Designing a minibinder for a helical patch on RuvC

The surface this binder covers lies near the C-terminal end of RuvC, the bacterial endonuclease that resolves Holliday junctions. It is a patch of helices and adjoining loops, with hydrophobic side chains in the middle and arginines and a lysine around the rim. The binder is a helical protein of 63 residues.

Target sequence: MIILGIDPGSVITGYGVITKQGRHCKLIECGAIRTKSGQALPDRLKQIYDGLCQVIDTHKPEQVAIESMFAGRYPKAALTLGHARGVALLAVANRDLPVSEYAPREVKMAVVGVGAASKEQVQYMVRAILKLPRVPKPADAADAVAIALCHTQRTLGRI

Starting binder: NEDAGATEEERTARSYRFADLYLEVMRRLNEEDKEALFKAVGGNPEKATSATVRLLERVLAAL

Backbone model:
């Protein structure tokens, strides 16, 4: 099973593509789609959409995992994040792929076992779980891989 | 210190084994025991020792 994890961001959107066979996960590819903060918002959103479409068309994932948005207060930065997340969801929906959403605490619980885990601890666990020589870079890519790993563990007990 | 003189390859292999054992144990523990295990061994495979790996092996065998 091929799983795509997405860590949306208006400047940097992380993605991670993993396979799961039985209890074993392997990294296929991870990376980031970068935009320039000085570009107009529509152009940045198009770059995110096009980049994710290319990842999906290249790797043919069967399931997609995305980080859920923060609840509560919405400053301008949270709204801009919502645009990037919406574009990512559209790219996925245009391929009729199932989407699961995970809160940051859920990802930490799945990858480290505690919700209070640091981002660094999550990234070290990503490396070790996938048997990588080093933590994936940039950090946004490692975070996207962690979202995909969370998905594998939340769906393992279901056929 | 039984880990003093470990090669980079041995440290890497230990980190991988730590992660596999740690996650398997965490899957089986209730929430209270997960927190206790996290405090005892940490969630950082880069700092795994032979002692923490053996501890995880013993805990898993008891579950």
């Amino acid at each position: 099973m091929i799983i795509l994890g997405i860590d949306p961001g208006s400047v940097i959107t992380g993605y991670g593509v993993i396979t799961k066979q039985g209890r074993h996960c392997k990294l296929i590819e991870c990376g980031a789609i970068r935009t320039k903060s000085g570009q107009a918002l529509p152009d940045r959103l198009k770059q995110i959409y096009d980049g994710l479409c290319q990842v999906i068309d290249t790797h043919k994932p069967e399931q997609v995992a995305i980080e859920s948005m923060f609840a509560g207060r919405y400053p301008k930065a949270a709204l801009t994040l919502g645009h990037a997340r919406g574009v990512a969801l559209l790219a996925v929906a245009n391929r009729d792929l199932p989407v699961s959403e995970y809160a940051p605490r859920e990802v930490k619980m799945a990858v480290v076992g505690v919700g209070a885990a640091s981002k660094e601890q999550v990234q070290y666990m990503v490396r070790a779980i996938l048997k990588l020589p080093r933590v994936p870079k940039p950090a946004d890519a490692a975070d996207a891989v962690a979202i995909a790993l969370c998905h594998t563990q939340r769906t393992l007990g279901r056929i | 210190n039984e880990d003093a003189g470990a090669t980079e390859e041995e440290r890497t292999a230990r980190s991988y084994r730590f992660a596999d054992l740690y996650l398997e144990v965490m899957r089986r523990l209730n929430e209270e025991d997960k927190e206790a295990l996290f405090k005892a061994v940490g969630g950082n495979p880069e700092k795994a020792t032979s002692a923490t790996v053996r501890l995880l092996e013993r805990v898993l065998a008891a579950l």

In the starting model, the binder's first helix lays Tyr16, Ala19, Tyr22 and Leu23 across the target's Val112, Met125, Ala128 and Ile129. Phe38, on the binder's second helix, joins them, and the following loop rests on target Tyr124. All structures here are predictions, and every outcome is computed from them rather than measured. Each candidate is compared with the parent, the best design so far.

What does Tyr16Glu + Pro45Ala do? It is predicted to be severely damaging, and no reliable complex emerges. In the parent, Tyr16 lies against target Ala128 and Lys131 and hydrogen-bonds to the nearby backbone, while Pro45 nestles against target Tyr124, Met125 and Ala128. Losing either ring could explain the result.

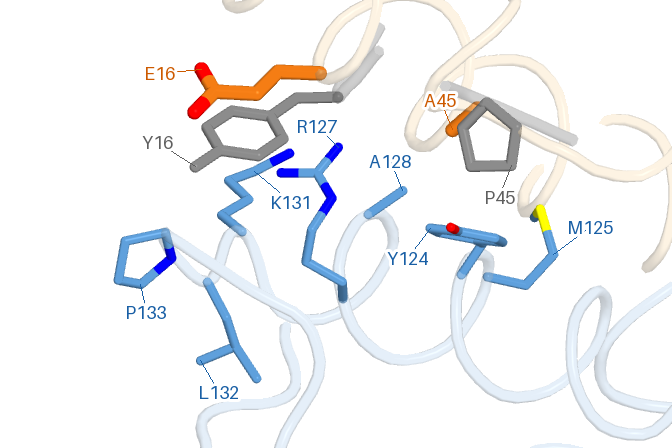
Tyr16Glu + Pro45Ala near target Tyr124, Ala128 and Lys131, with old side chains gray, new ones orange and target residues blue. Dashes in these pictures mark polar contacts in a single prediction; a bond that most other predictions lack is treated as absent in the text.

How does Glu24Gln + Gly43Trp fare? This pair is also predicted to be very damaging, leaving the binder's placement uncertain. Glutamine cannot keep Glu24's salt bridge to the target's Arg23. Gly43, in the binder's loop, only grazes target Val112, Gln121 and Met125, and tryptophan may be too large for that spot.

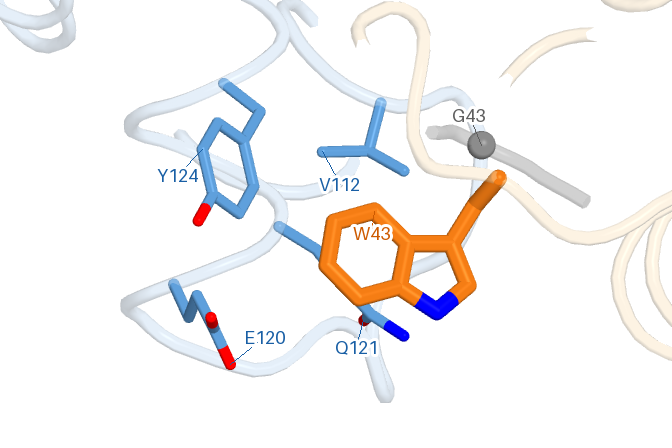
Gly43Trp beside target Val112, Glu120, Gln121 and Tyr124.

And Ser15Ala + Tyr16Asp? The prediction is damaging, again without a dependable pose. Alanine lacks the hydroxyl that Ser15 offers target Arg127, and aspartate is too short to cover the surface under the tyrosine. Either change could loosen this end of the first helix.

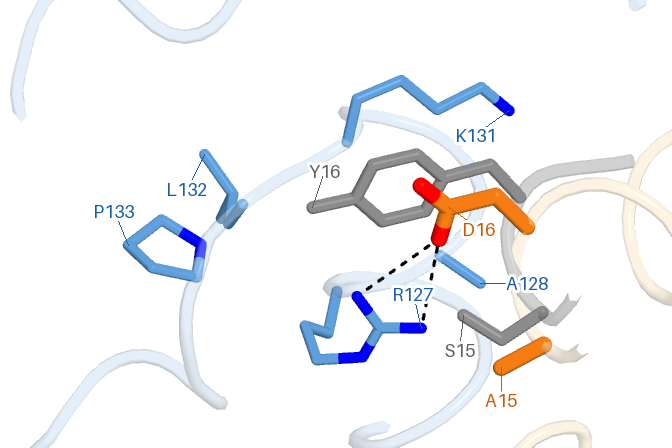
Ser15Ala + Tyr16Asp near target Arg127, Ala128 and Lys131.

What happens with Tyr16Asp + Glu46Trp? Heavy damage is predicted, and the model cannot settle on a complex. Besides the tyrosine, the binder gives up Glu46, a loop residue that leans on target Tyr124 and forms a salt bridge with target Arg127. Tryptophan has no charge to replace that pairing.

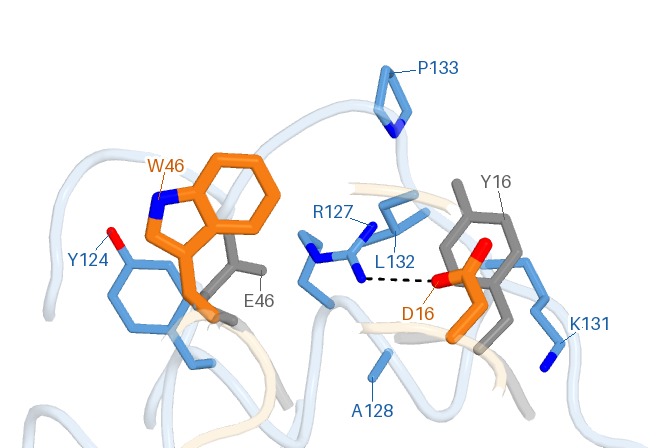
Tyr16Asp + Glu46Trp with target Tyr124, Arg127 and Lys131.

Does Thr12Gln + Val59Ile change the picture? It is predicted to be advantageous and becomes the parent. Thr12, on the first helix, just brushes target Arg127, and the longer glutamine also reaches lightly toward target Leu132 and Pro133. Position 59, on the third helix, has no steady target contact either way. Elsewhere, Tyr16 loses its hydrogen bond to the backbone of target Lys131, and the target's Arg23 parts from both the attractive Glu24 and the repulsive Arg27. These mixed shifts do not clearly explain the gain.

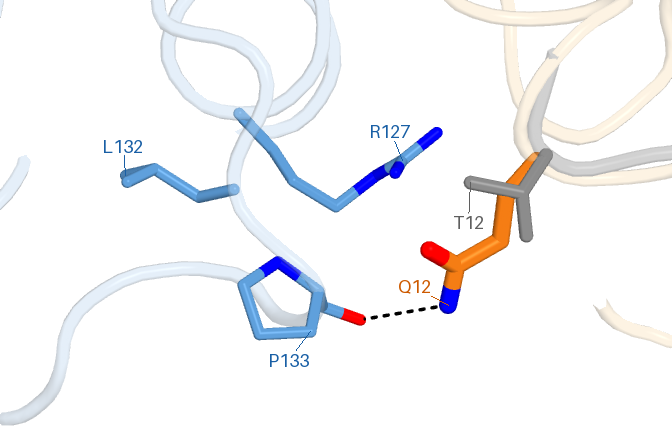
Thr12Gln near target Arg127, Leu132 and Pro133.

What about Leu23Pro alone? It is predicted to be damaging. The binder's Leu23 touches target Met125 and Ile129, but proline keeps only Met125. New contacts appear, from Phe18 to target Met125 and from Arg27 to target Gln153, yet Tyr22 loses its backbone hydrogen bond to target Val112 and Phe38 slips off the same residue. Proline cannot donate a helical hydrogen bond, so it probably distorts the first helix.

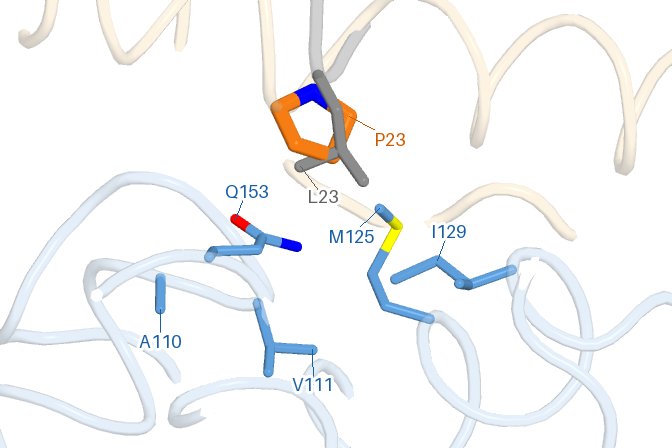
Leu23Pro near target Met125, Ile129 and Gln153.

How does the binder respond to Ser15Ile + Asn44Leu? The pair is predicted to be damaging. Ile15 rests on target Arg127 and Ala128 in place of serine's hydrogen bond, although Gln12 now bonds to that arginine. In the loop, Leu44 keeps asparagine's contact with target Tyr124 and adds target Gln121. The extra packing brings no benefit, perhaps because this exposed edge suits polar side chains.

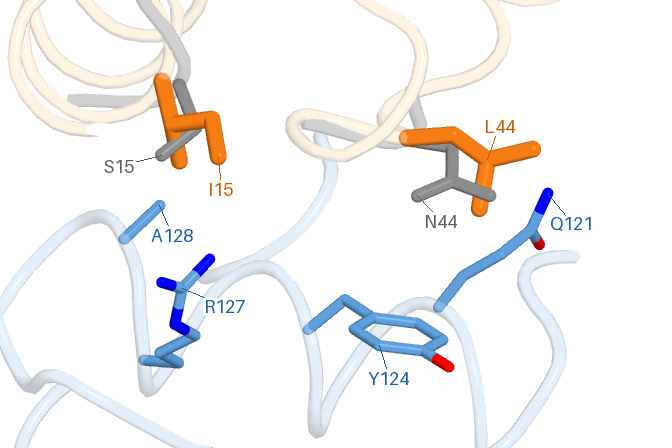
Ser15Ile + Asn44Leu against target Gln121, Tyr124, Arg127 and Ala128.

What comes of Glu35Asp + Phe38Leu in the second helix? This candidate is predicted to be damaging too. Phe38 spans target Val112, Val114 and Gln121, whereas leucine reaches only Val114. Asp35 also drops the glutamate's faint touch on that valine. The lost aromatic surface is the likelier cause, though the two are not tested apart.

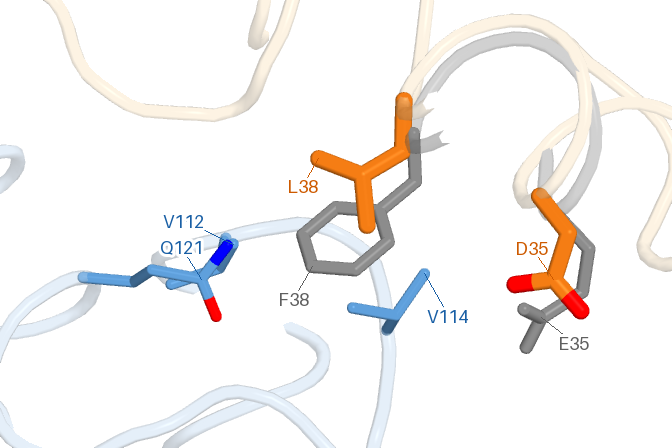
Glu35Asp + Phe38Leu near target Val112, Val114 and Gln121.

Where does Tyr22Phe + Phe38Trp lead? It is predicted to be strongly damaging, with no trustworthy pose. The binder's Tyr22 packs against target Val112 and Met125 and hydrogen-bonds to the Val112 backbone. Phenylalanine removes its hydroxyl, while tryptophan may overfill the neighboring site. Keeping both positions aromatic is evidently not enough.

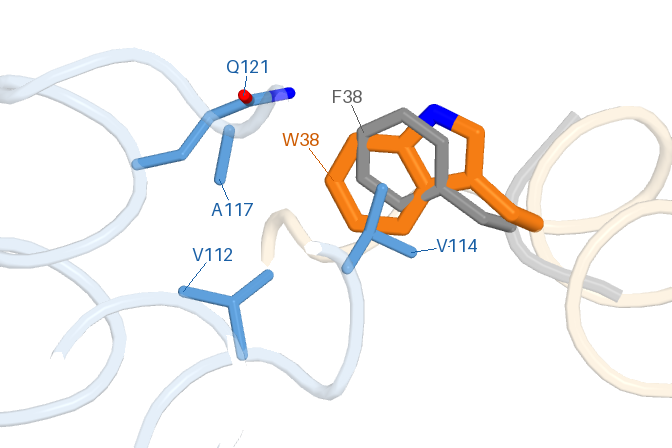
Phe38Trp beside target Val112, Val114, Ala117 and Gln121.

What is the effect of Tyr16Trp + Arg27Gln? The predicted damage is large. Trp16 still covers target Ala128 and Lys131, but loses the tyrosine's packing and backbone hydrogen bond at target Leu132. Gln27, farther along the first helix, stays against target Arg158 without arginine's like charge. That seems harmless, which casts suspicion on the tryptophan.

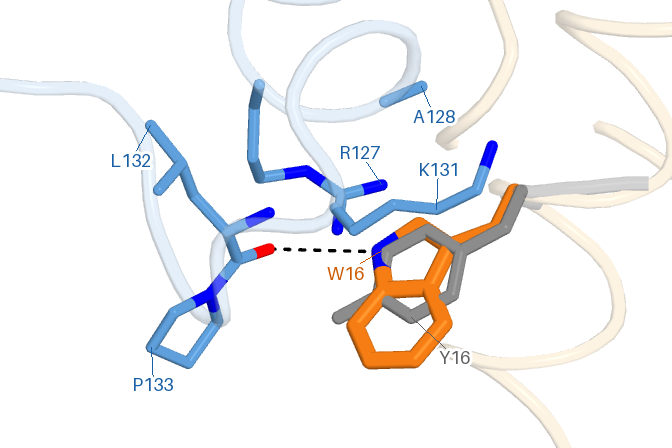
Tyr16Trp near target Ala128, Lys131 and Leu132.

Does Phe18Met + Asp20Glu matter? It is predicted to be tolerated, coming out about level, so the parent stays. Phe18's glancing contact with target Met125 disappears, as does Asp20's salt bridge to target Lys131. Neither seems essential, perhaps because an exposed salt bridge must compete with water.

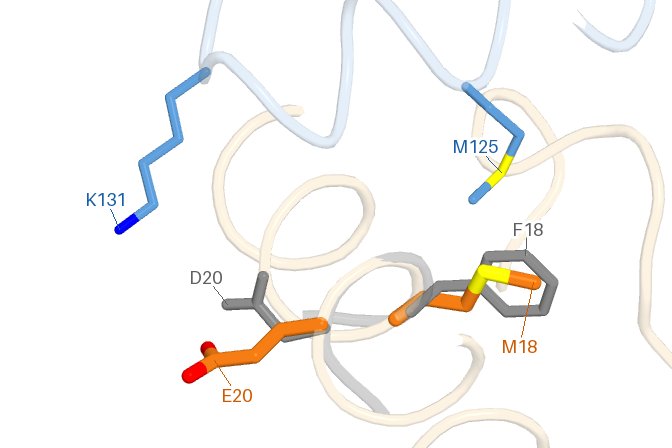
Phe18Met + Asp20Glu with target Met125 and Lys131.

How about Tyr16Asp + Met26Trp? This is predicted to be highly damaging, and no convincing complex forms. The binder again loses its tyrosine's hold on target Ala128, Lys131 and Leu132. It also trades the flexible Met26, which lies against target Gly113, for a bulky ring whose own effect cannot be separated.

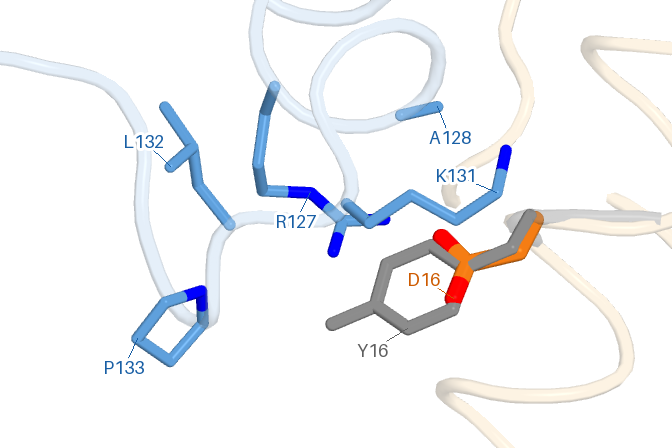
Tyr16Asp, with the variant laid onto the parent's pose, near target Ala128, Lys131 and Leu132.

What does Glu46Gln do by itself? The substitution is predicted to be damaging. Glutamine still lies on target Tyr124, but the packing and salt bridge with target Arg127 give way to a neutral hydrogen bond. Since the two side chains are almost the same shape, the negative charge appears to be what counts.

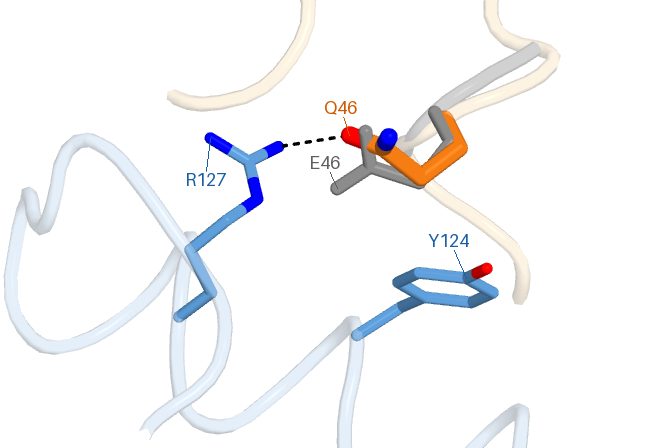
Glu46Gln beside target Tyr124 and Arg127.

And Lys34Arg alone? It is predicted to be advantageous and is carried forward. Lys34, on the second helix, skims target Gly113 and Val114, and arginine extends that light contact to target Met109. The target's Arg23 regains its salt bridge with Glu24, along with the unfavorable closeness of Arg27. A small adjustment in seating may be responsible, since the direct contacts are slight.

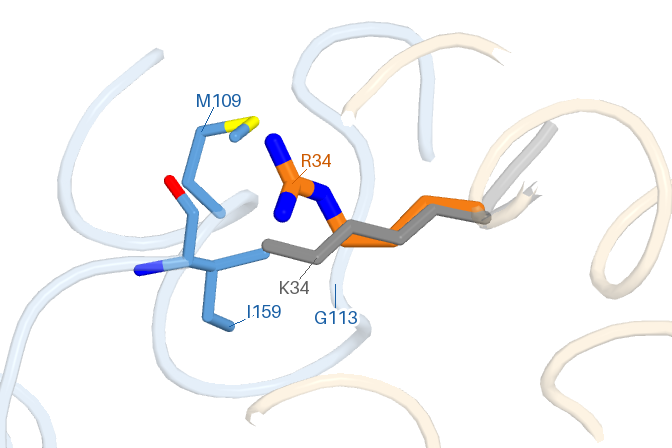
Lys34Arg near target Met109, Gly113 and Ile159.

How does Leu23Gln + Arg27Gln turn out? The pair is predicted to be advantageous, giving a new parent. The binder's Gln23 keeps leucine's packing on target Met125 and Ile129 and adds hydrogen bonds to target Gln153 and the Val111 backbone, though Ala19 lets go of Met125. Gln27 lightly touches target Gln153 and ends the repulsion from the target's Arg23. Both changes plausibly help, one by satisfying polar groups beside the hydrophobic patch and the other by removing a positive charge.

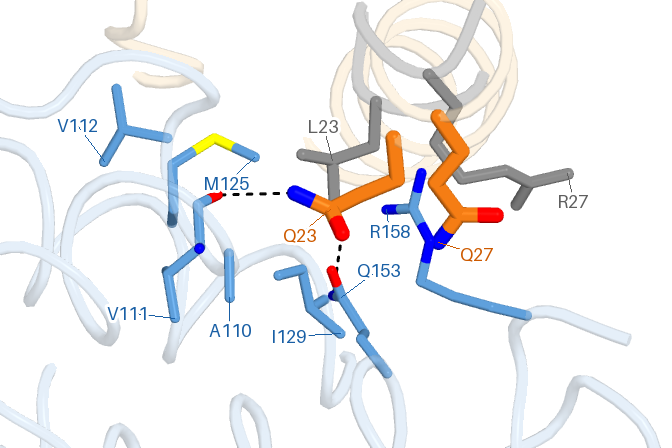
Leu23Gln + Arg27Gln among target Val111, Met125, Ile129, Gln153 and Arg158.

What follows from Glu9Ala + Leu55Arg? It is predicted to be advantageous, and both substitutions are kept. Neither position, on the first and third helices respectively, has steady contact with the target before or after. The only interface change is that Gln23 leaves target Met125, so the contacts do not explain the improvement.

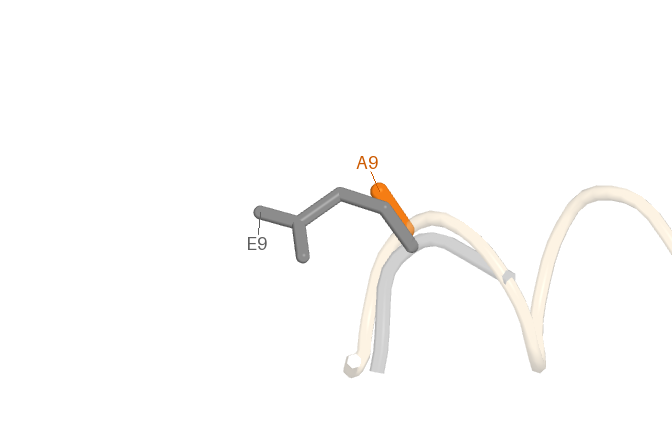
Glu9Ala, with no target residue close enough to be drawn.

What happens with Tyr16Glu + Gln27Arg? The result is predicted to be severely damaging. Glu16 touches only target Lys131, giving up Ala128 and Leu132, including the backbone hydrogen bond. Arg27 exchanges glutamine's packing on target Arg158 for a like-charge encounter with the target's Arg23. Both probably cost something.

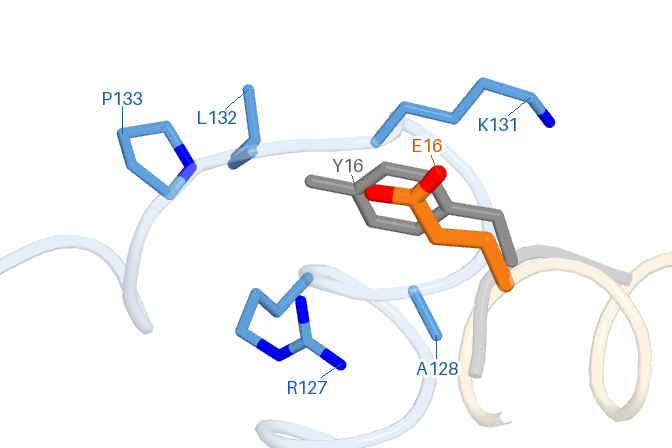
Tyr16Glu near target Ala128, Lys131 and Leu132.

The best design overall carries Glu9Ala + Thr12Gln + Leu23Gln + Arg27Gln + Lys34Arg + Leu55Arg + Val59Ile. It is predicted to be far better than the start, with a confidently modelled interface in which Gln12 hydrogen-bonds to the backbone of target Pro133.

Final binder: NEDAGATEAERQARSYRFADLYQEVMQRLNEEDREALFKAVGGNPEKATSATVRRLERILAAL

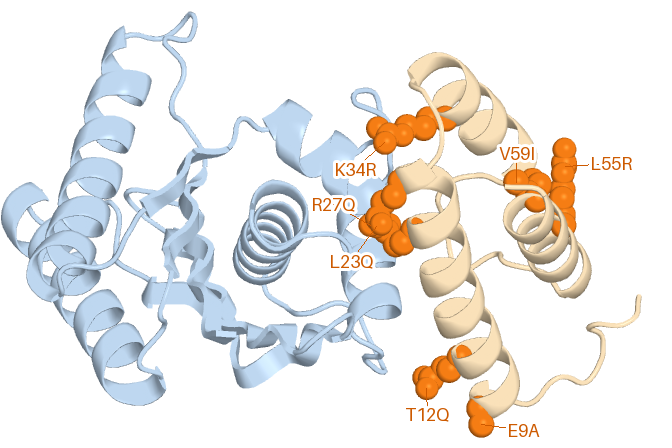
The final complex, with the target pale blue, the binder pale orange and side chains that differ from the start as orange spheres.

The predictions favor a binder that keeps Tyr16 on target Ala128, Lys131 and Leu132, and Tyr22 and Phe38 around target Val112, with both tyrosines hydrogen-bonding to the backbone. Every candidate that replaces one of these rings fares worse, though always alongside a second substitution. Against target Tyr124 and Arg127, they favor the original polar Ser15 and Asn44, the compact Pro45 and, most clearly, a negative charge at position 46.

They also favor arginine at binder position 34 and glutamines at 23 and 27, where target Val111 and Gln153 offer hydrogen bonds and target arginines lie close. Positions 18 and 20 look more forgiving. The changes to avoid are proline in the middle of the first helix, an acid in place of Tyr16, a return to positive charge at 27, and tryptophan at the interface positions tried, which appears only in candidates predicted to be much worse.